The target is the ribonuclease H-like domain protein from Pariacacavirus.

Target sequence: MITILAIDQSMTGSGVCVLEHMPHAGGGIGPSEITHIEVIRTSKVLDDFVLDTHARASFIGKRLVEIIEMTKPDFIVFETPSLASKGNATRTLPMLLGSLLAQMKDYLAKEDVKLFTVPPTSLKKFATGKGNCDKDAMVEAIREHDTEYYEGLIAIPKSKGRYDLADAYWLSQWVLHNELD

Starting minibinder sequence: MLGLLYAIYEEFSKGAGENFKKVAKELLKKYEERIAKAKTPEEQLEIVRRALRVMRFIANVLGVDDEQERRRR

In silico complex, binder last:
């Protein structure tokens, strides 16, 4: 049994997908099941940019540590922050990732635990064949890959984490197919 | 099988916020229609199992959101 924790981190909505996988002895992909999903939300709580970013990153990290304690993942995967981002995300995404990794440092130090980061263009190319596809394409590509997960995604409002959960799903699949296959 | 579907809906709706209830009612209607079209009890059971997993998906996503909203008050 191999457990993958995939996080599409952001200040406003971090998508979380936990995947359990049974390795196949013949070298193919064995059975897998998504056992936990979640969107961790924050909003502005302080006027000072640095203190606000720290407070929200701390909240997100505390919840991720709880999920780690619950699921004991073997692999943890994040999306690589894009330097092409605009506005506050240019500053907050690297600050967020650094804070999250620091909060889980003792867990990441375990010899059995592996950490990956996946660039957004690599994830999009993996999911859809196009490194520059839009967010709707990331969702639609799930339809033929996991119909049950897709039905959940399209049922929730776009504002409630549809895109965040799509990216988290693909991060879990990226590890499954590129690091475990 | 409609009775089991309604029991699933009622169980997930206990203590649920308005975001979940709105989405879950729309899903309930869709799964009712699928069950009505199913040809065998086995197909009906598979639809109910799908509904359980999708309702759990929705509860996990929107339940956490509702809890975080309450904490901000």
């Amino acid at each position: 049994m191999i457990t993958i924790l995939a996080i599409d981190q952001s200040m406003t909505g971090s998508g979380v997908c936990v995947l359990e996988h049974m390795p196949h002895a013949g070298g193919g992909i064995g059975p897998s099941e998504i056992t936990h999903i979640e969107v961790i939300r924050t909003s502005k709580v302080l006027d000072d940019f640095v203190l606000d970013t720290h407070a929200r990153a701390s909240f997100i990290g505390k919840r991720l540590v709880e999920i780690i304690e619950m699921t004991k993942p073997d692999f943890i995967v994040f999306e690589t922050p894009s330097l092409a981002s605009k506005g506050n995300a240019t500053r907050t995404l690297p600050m967020l990732l650094g804070s999250l990794l620091a909060q889980m440092k003792d867990y990441l130090a375990k010899e059995d635990v592996k950490l990956f980061t996946v660039p957004p263009t690599s994830l999009k190319k993996f999911a859809t064949g196009k490194g520059n596809c839009d967010k709707d394409a990331m969702v639609e590509a799930i339809r033929e890959h996991d119909t049950e997960y897709y039905e959940g995604l399209i049922a929730i409002p776009k504002s409630k984490g549809r895109y965040d959960l799509a990216d988290a799903y693909w991060l879990s699949q990226w590890v499954l197919h590129n690091e475990l296959d | 099988m409609l009775g089991l579907l309604y029991a699933i809906y009622e169980e997930f709706s206990k203590g649920a916020g308005e975001n979940f209830k709105k989405v879950a009612k729309e899903l309930l209607k869709k799964y009712e229609e699928r069950i009505a079209k199913a040809k065998t009890p086995e197909e009906q059971l598979e639809i109910v199992r799908r509904a359980l997993r999708v309702m759990r998906f929705i509860a996990n996503v929107l339940g956490v959101d509702d809890e975080q909203e309450r904490r901000r008050r």

All structures and outcomes here come from computational prediction rather than laboratory measurement.

If we make V23I/V54A/N60Y in the binder, do we lose affinity?

Prediction: Yes, modelled affinity falls sharply. In the starting design, V23, V54 and N60 rest against the target's A155, E151 and I37, respectively. The candidate cannot be placed reliably on the target, so its contacts cannot tell us which swap is responsible. The starting design remains the parent sequence, the one on which further swaps are made.

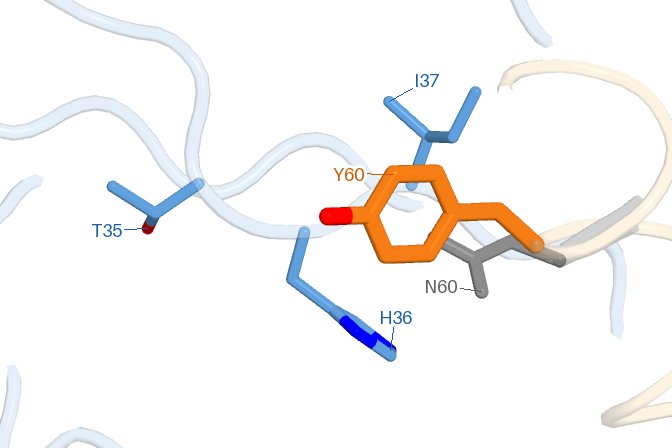
N60Y near target T35, H36 and I37, with the old side chain gray, the new one orange and target residues blue. Throughout, dashed lines are the polar contacts of just the one model drawn; a bond that most other predictions lack is treated as absent in the text.

Is the R53L/F57H/R72A candidate worth pursuing for binding?

Prediction: No, it is expected to bind far worse. Binder R53 gives up its salt bridge to target E148, and R72 loses only a glancing contact. Binder F57 sat among target I37, Y149, G152, L153 and L165, whereas histidine lies against I34, H36 and I37. Its more polar ring may suit that largely hydrophobic pocket poorly.

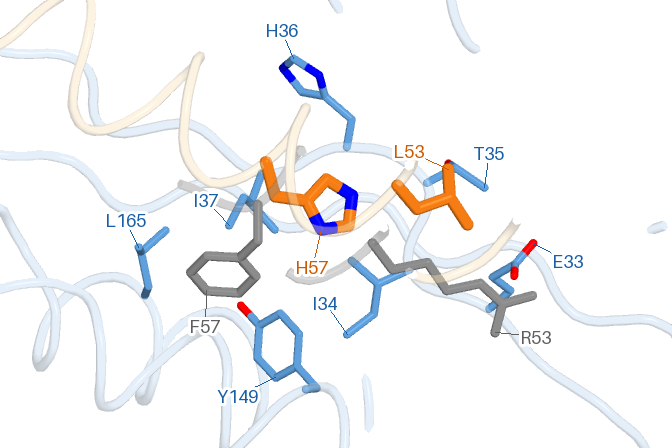
F57H and R53L with target E33, I34, H36, I37, Y149 and L165.

Would you expect R53N/L62N/Q68D to destabilise the binder–target complex?

Prediction: Yes, the complex is likely to be greatly destabilised. Binder N53 trades the salt bridge with target E148 for a hydrogen bond to its backbone. L62N abandons target I156 and K160, and D68 finds no lasting partner. The binder shifts, and its V23 and L27 leave target A155.

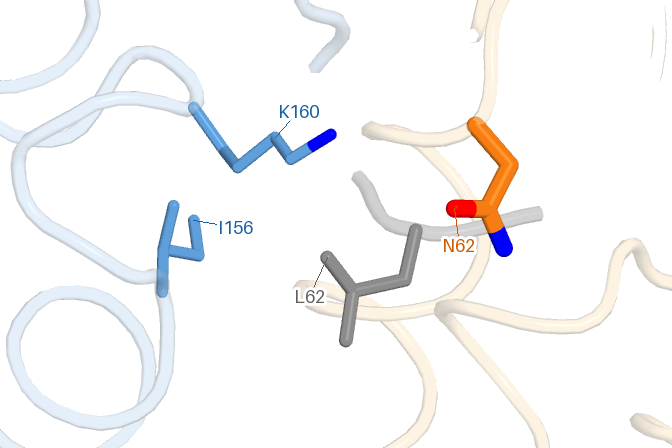
L62N beside target I156 and K160.

Should the V64K/D65A/Q68E candidate bind the target worse than the parent sequence?

Prediction: No, it is predicted to bind better. Binder K64 keeps valine's contact with target E38 and adds a salt bridge to it, despite the target's positive R63 nearby. D65A gives up salt bridges to target R41 and K160, but binder E68 now lies against R41 and hydrogen-bonds to target S43. The new polar contacts may outweigh those lost. All three swaps enter the parent sequence.

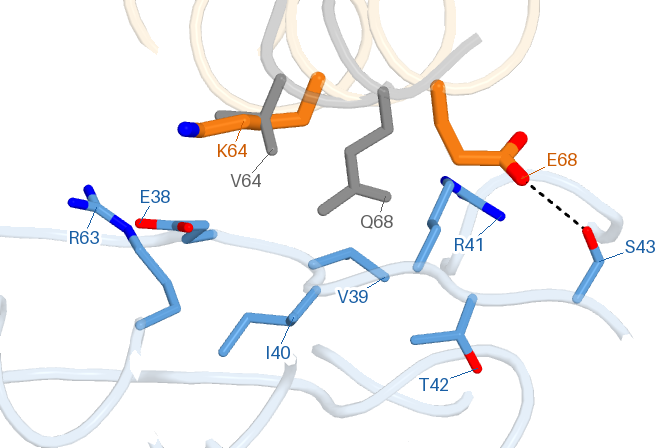
Q68E and V64K with target E38, R41, S43 and R63.

Consider L27F/F57L. Does it raise, lower or preserve binding to the target?

Prediction: It lowers computed binding substantially. Binder position 27 moves from target A155 to G152. Leucine at 57 still reaches target I37 and Y149 but lets go of G152 and L153, and binder Y31 and R50 lose their polar links to target E151. Leucine may fill the pocket less well than a ring, though neither swap is tested alone.

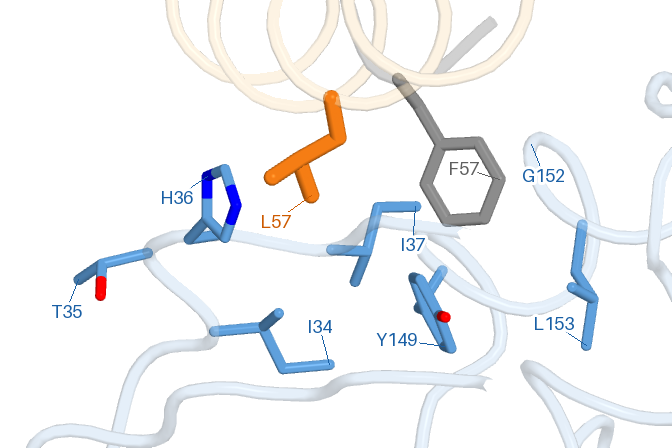
F57L among target I34, H36, I37, Y149, G152 and L153.

Does L62N/A65Q/E69R represent an improvement in binding?

Prediction: No, a large regression is predicted, with no dependable bound arrangement. In the parent sequence, L62 leans on target K160, E69 forms a salt bridge with it, and A65 only grazes the target. Removing the hydrophobic side chain and reversing the charge beside that lysine could both be costly.

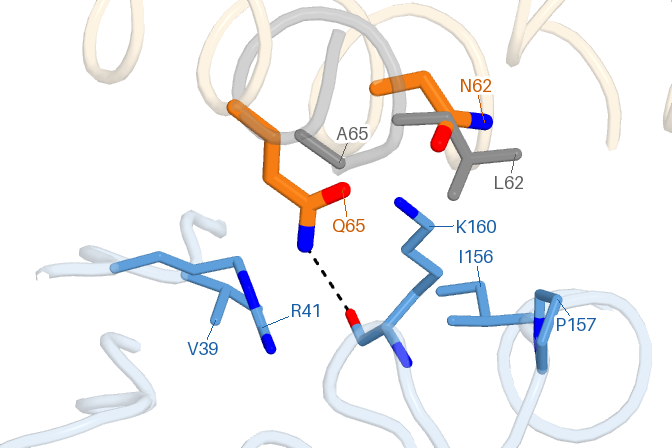
A65Q and L62N with target V39, R41, I156, P157 and K160.

If we make R50F/I58V/A59Y, do we lose affinity?

Prediction: No, we gain predicted affinity. Binder R50 formed salt bridges with target E148 and E151; phenylalanine instead lies across T147, E148 and E151, plausibly on their nonpolar atoms. Binder K30 picks up a salt bridge to E151, which may compensate. V58 settles against target I156, which isoleucine only brushed, while Y59 has no consistent target contact. The three swaps are carried forward, despite some lost contacts at binder K64, E68 and E69.

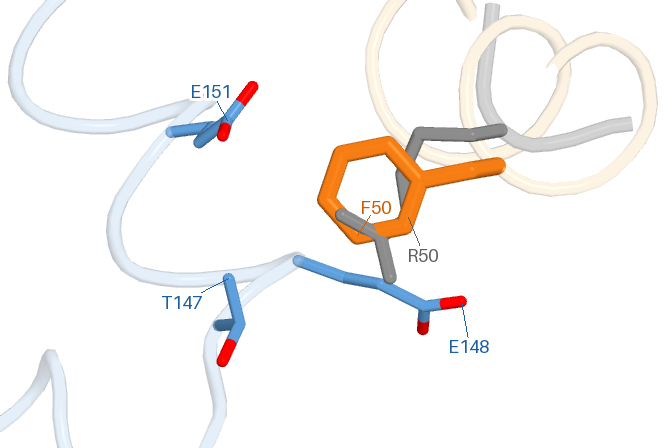
R50F against target T147, E148 and E151.

Is the V23A/N60K candidate worth pursuing for binding?

Prediction: Yes, it is expected to bind better. Binder A23 retains only a light contact with target A155, and K60 rests on target I37 as asparagine did. The gain may arise elsewhere: binder V58 meets target G152, K64 hydrogen-bonds to the backbone of target V39, and E69 recovers its salt bridge to target K160. Both swaps join the parent sequence.

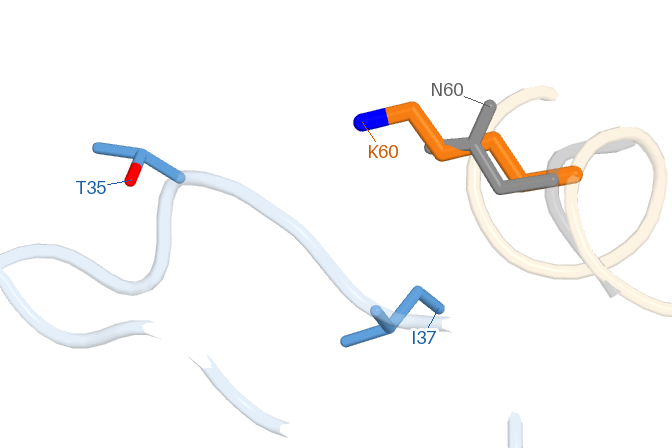
N60K beside target T35 and I37.

Would you expect V54K/V58I/E68L to destabilise the complex?

Prediction: Yes, severe destabilisation is predicted, and the binder's position becomes uncertain. In the parent sequence, V54 sits against target E148 and E151, V58 against G152, and E68 pairs with R41. Lysine might seem a good match for the glutamates, but there may be too little room for it. Leucine at 68 also cannot form a salt bridge.

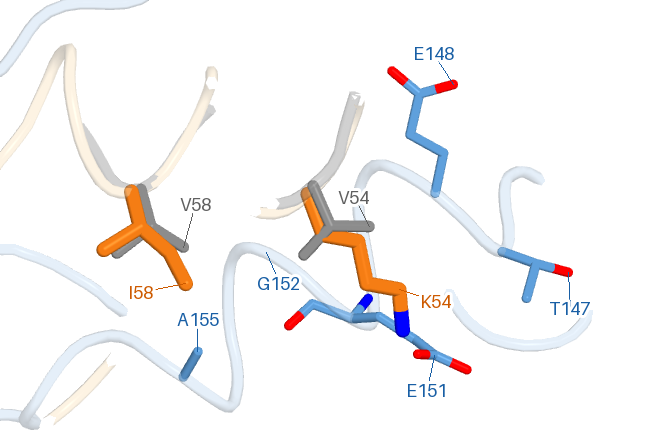
V54K and V58I, overlaid on the earlier design's pose, with target T147, E148, E151, G152 and A155.

Should K60R/L62W/E68Q bind worse than the parent sequence?

Prediction: Yes, its modelled binding is worse. Binder W62 touches the same target residues as leucine: I156, P157 and K160. However, R60 leaves target I37 and merely skims T35, Q68 drops the salt bridge to target R41, and K64 loses its polar links to target E38 and V39. A looser hold on this strand may explain the decline.

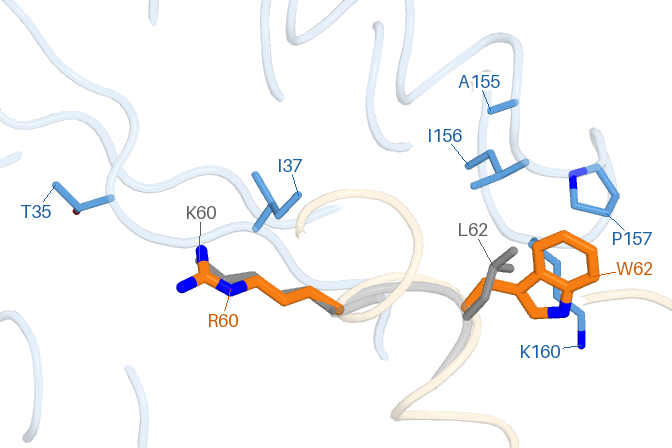
L62W and K60R with target T35, I37, I156, P157 and K160.

Consider Y31D/R34H/F57W. Does it raise, lower or preserve binding?

Prediction: It lowers predicted binding greatly. Binder W57 keeps the phenylalanine's pocket contacts and also reaches target I156 and L165. Yet target E151 loses both the hydrogen bond from binder Y31 and the salt bridge from R34, and D31 may repel it. Broader pocket contact does not rescue this combination.

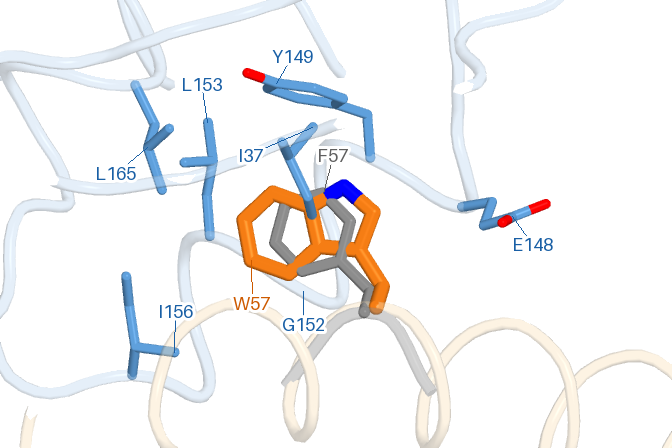
F57W among target I37, Y149, G152, L153, I156 and L165.

Does E18P/A36E/M55F represent an improvement in binding?

Prediction: Yes, computed binding improves. None of these binder positions touches the target consistently, before or after, so the contacts do not explain the result. An effect on the binder's own helices is possible. This candidate becomes the parent sequence.

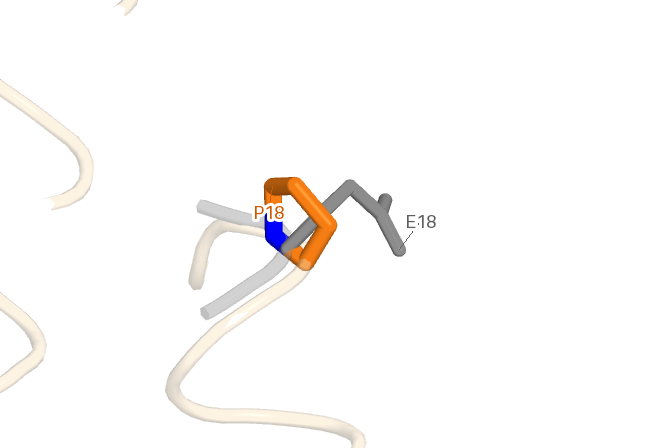
E18P, with no target residue near enough to draw.

If we make R34A/F50R/L62F, do we lose affinity?

Prediction: Yes, expected affinity drops steeply. Restoring binder R50 provides a salt bridge to target E151 but sacrifices packing against T147 and E148. Meanwhile R34A removes a salt bridge to E151, and binder K30 and Y31 disengage from it too. F62 keeps leucine's partners, so the rearrangement around E151 seems the likelier cause.

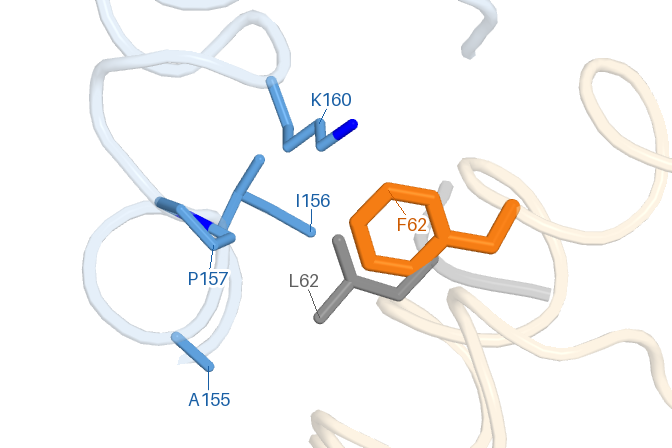
L62F beside target A155, I156, P157 and K160.

Is the R53N/F57D/V58M candidate worth pursuing for binding?

Prediction: No, it is predicted to bind much worse, and no trustworthy complex emerges. Binder R53 had paired with target E148, F57 had filled the pocket, and V58 had fitted against target G152 and I156. Burying aspartate in a hydrophobic pocket is probably costly, though the lost arginine and the longer methionine may contribute.

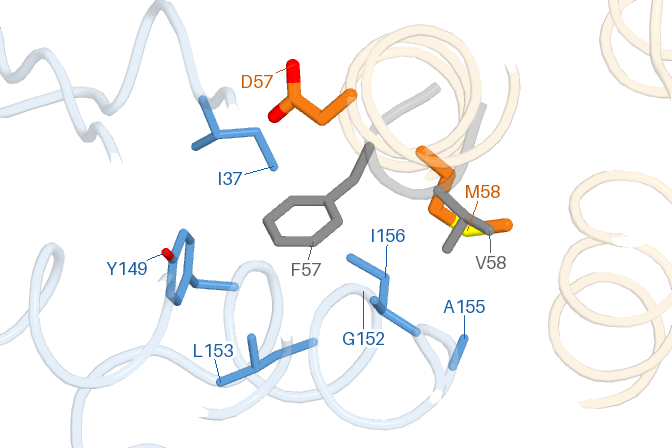
F57D and V58M with target I37, Y149, G152, L153 and I156.

Would you expect L62E/A65S to destabilise the complex?

Prediction: Yes, the modelled complex is far less stable. Binder L62 covered target I156, P157 and K160; glutamate touches only K160 and forms no salt bridge with it. A65S loses a marginal contact with the same lysine, and binder V58 and V61 slip off target G152 and L165. Position 62 appears to need hydrophobic surface more than a complementary charge.

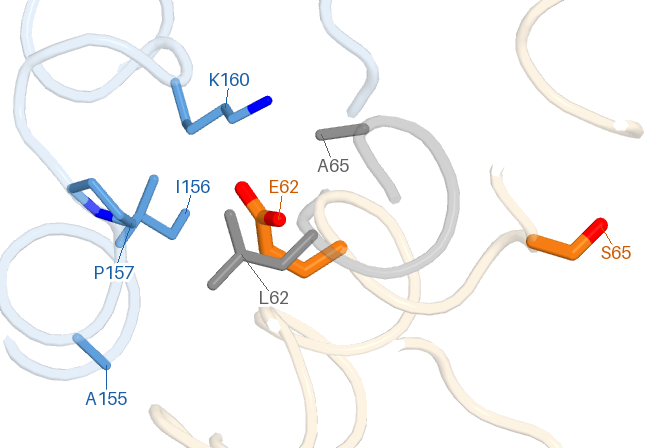
L62E and A65S with target A155, I156, P157 and K160.

Should K30P/Y31L/V58E bind worse than the parent sequence?

Prediction: Yes, far worse binding is expected, with no reliable placement on the target. The swaps remove the groups through which binder K30 and Y31 engage target E151, and put a charge where V58 met target G152 and I156. Proline may also disrupt the binder's second helix. Any of these could matter.

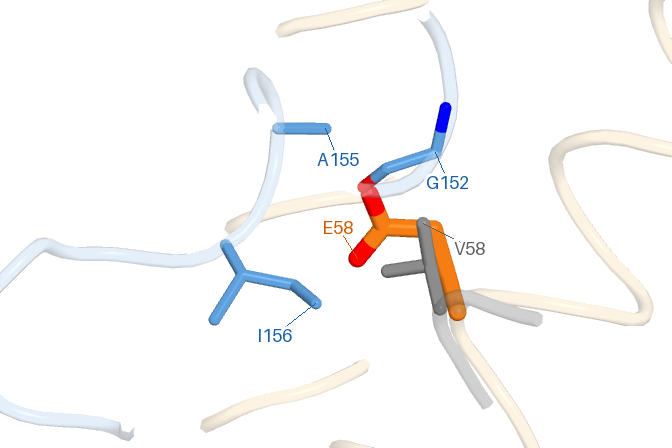
V58E beside target G152, A155 and I156.

Consider Y31E/F50W/E68S. Does it raise, lower or preserve binding?

Prediction: It lowers computed binding by a wide margin. Binder W50 keeps phenylalanine's contacts with target T147, E148 and E151. However, Y31E removes the hydrogen bond to E151, E68S removes the salt bridge to target R41, and binder K64 loses its pairing with target E38. These polar losses are a plausible cause, although the larger ring is not cleared of blame.

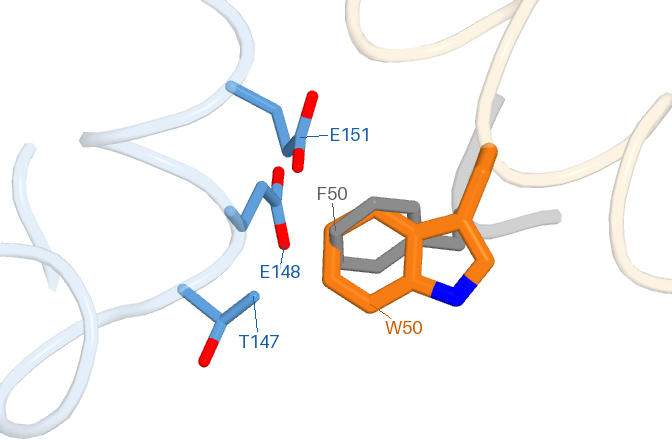
F50W against target T147, E148 and E151.

The best design overall is the parent sequence reached with E18P/A36E/M55F, which also carries V64K/D65A/Q68E, R50F/I58V/A59Y and V23A/N60K. It is predicted to bind far better than the starting design, and its interface is modelled with confidence.

Final sequence: MLGLLYAIYEEFSKGAGPNFKKAAKELLKKYEERIEKAKTPEEQLEIVRFALRVFRFVYKVLGKADEEERRRR

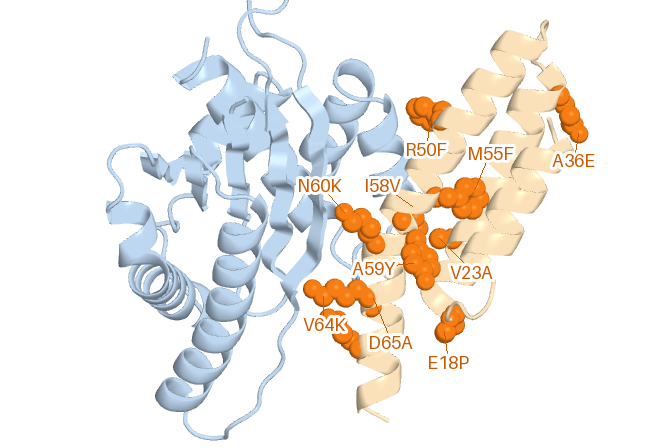
The whole final complex, with the target pale blue, the binder pale orange and side chains that differ from the start as orange spheres.

For this target, the predictions favor a hydrophobic face on the binder's third helix, bordered by polar partners. Because the swaps came in groups, each position's preference is an inference. At the centre, binder F57 occupies the pocket formed by target I37, Y149, G152 and L153. Compact valines at binder positions 54, 58 and 61 surround it, while L62 covers target I156, P157 and K160. Binder F50 lies across target T147, E148 and E151, and L27 rests on target A155.

Around that face, the predictions favor matched charges and hydrogen bonds. Binder K30, Y31 and R34 engage target E151, and binder R53 pairs with E148. Lysines at binder positions 60 and 64 hold the target strand from H36 to V39, while glutamates at 68 and 69 meet target R41 and K160.

The changes to avoid are those that accompany poorer predicted binding: replacing binder F57, making position 62 polar, putting a charge at 54 or 58, or removing the polar contacts of Y31, R34, R53 or E68. Larger aromatic side chains at 50, 57 and 62 keep their local contacts, but appear only in candidates predicted to bind worse.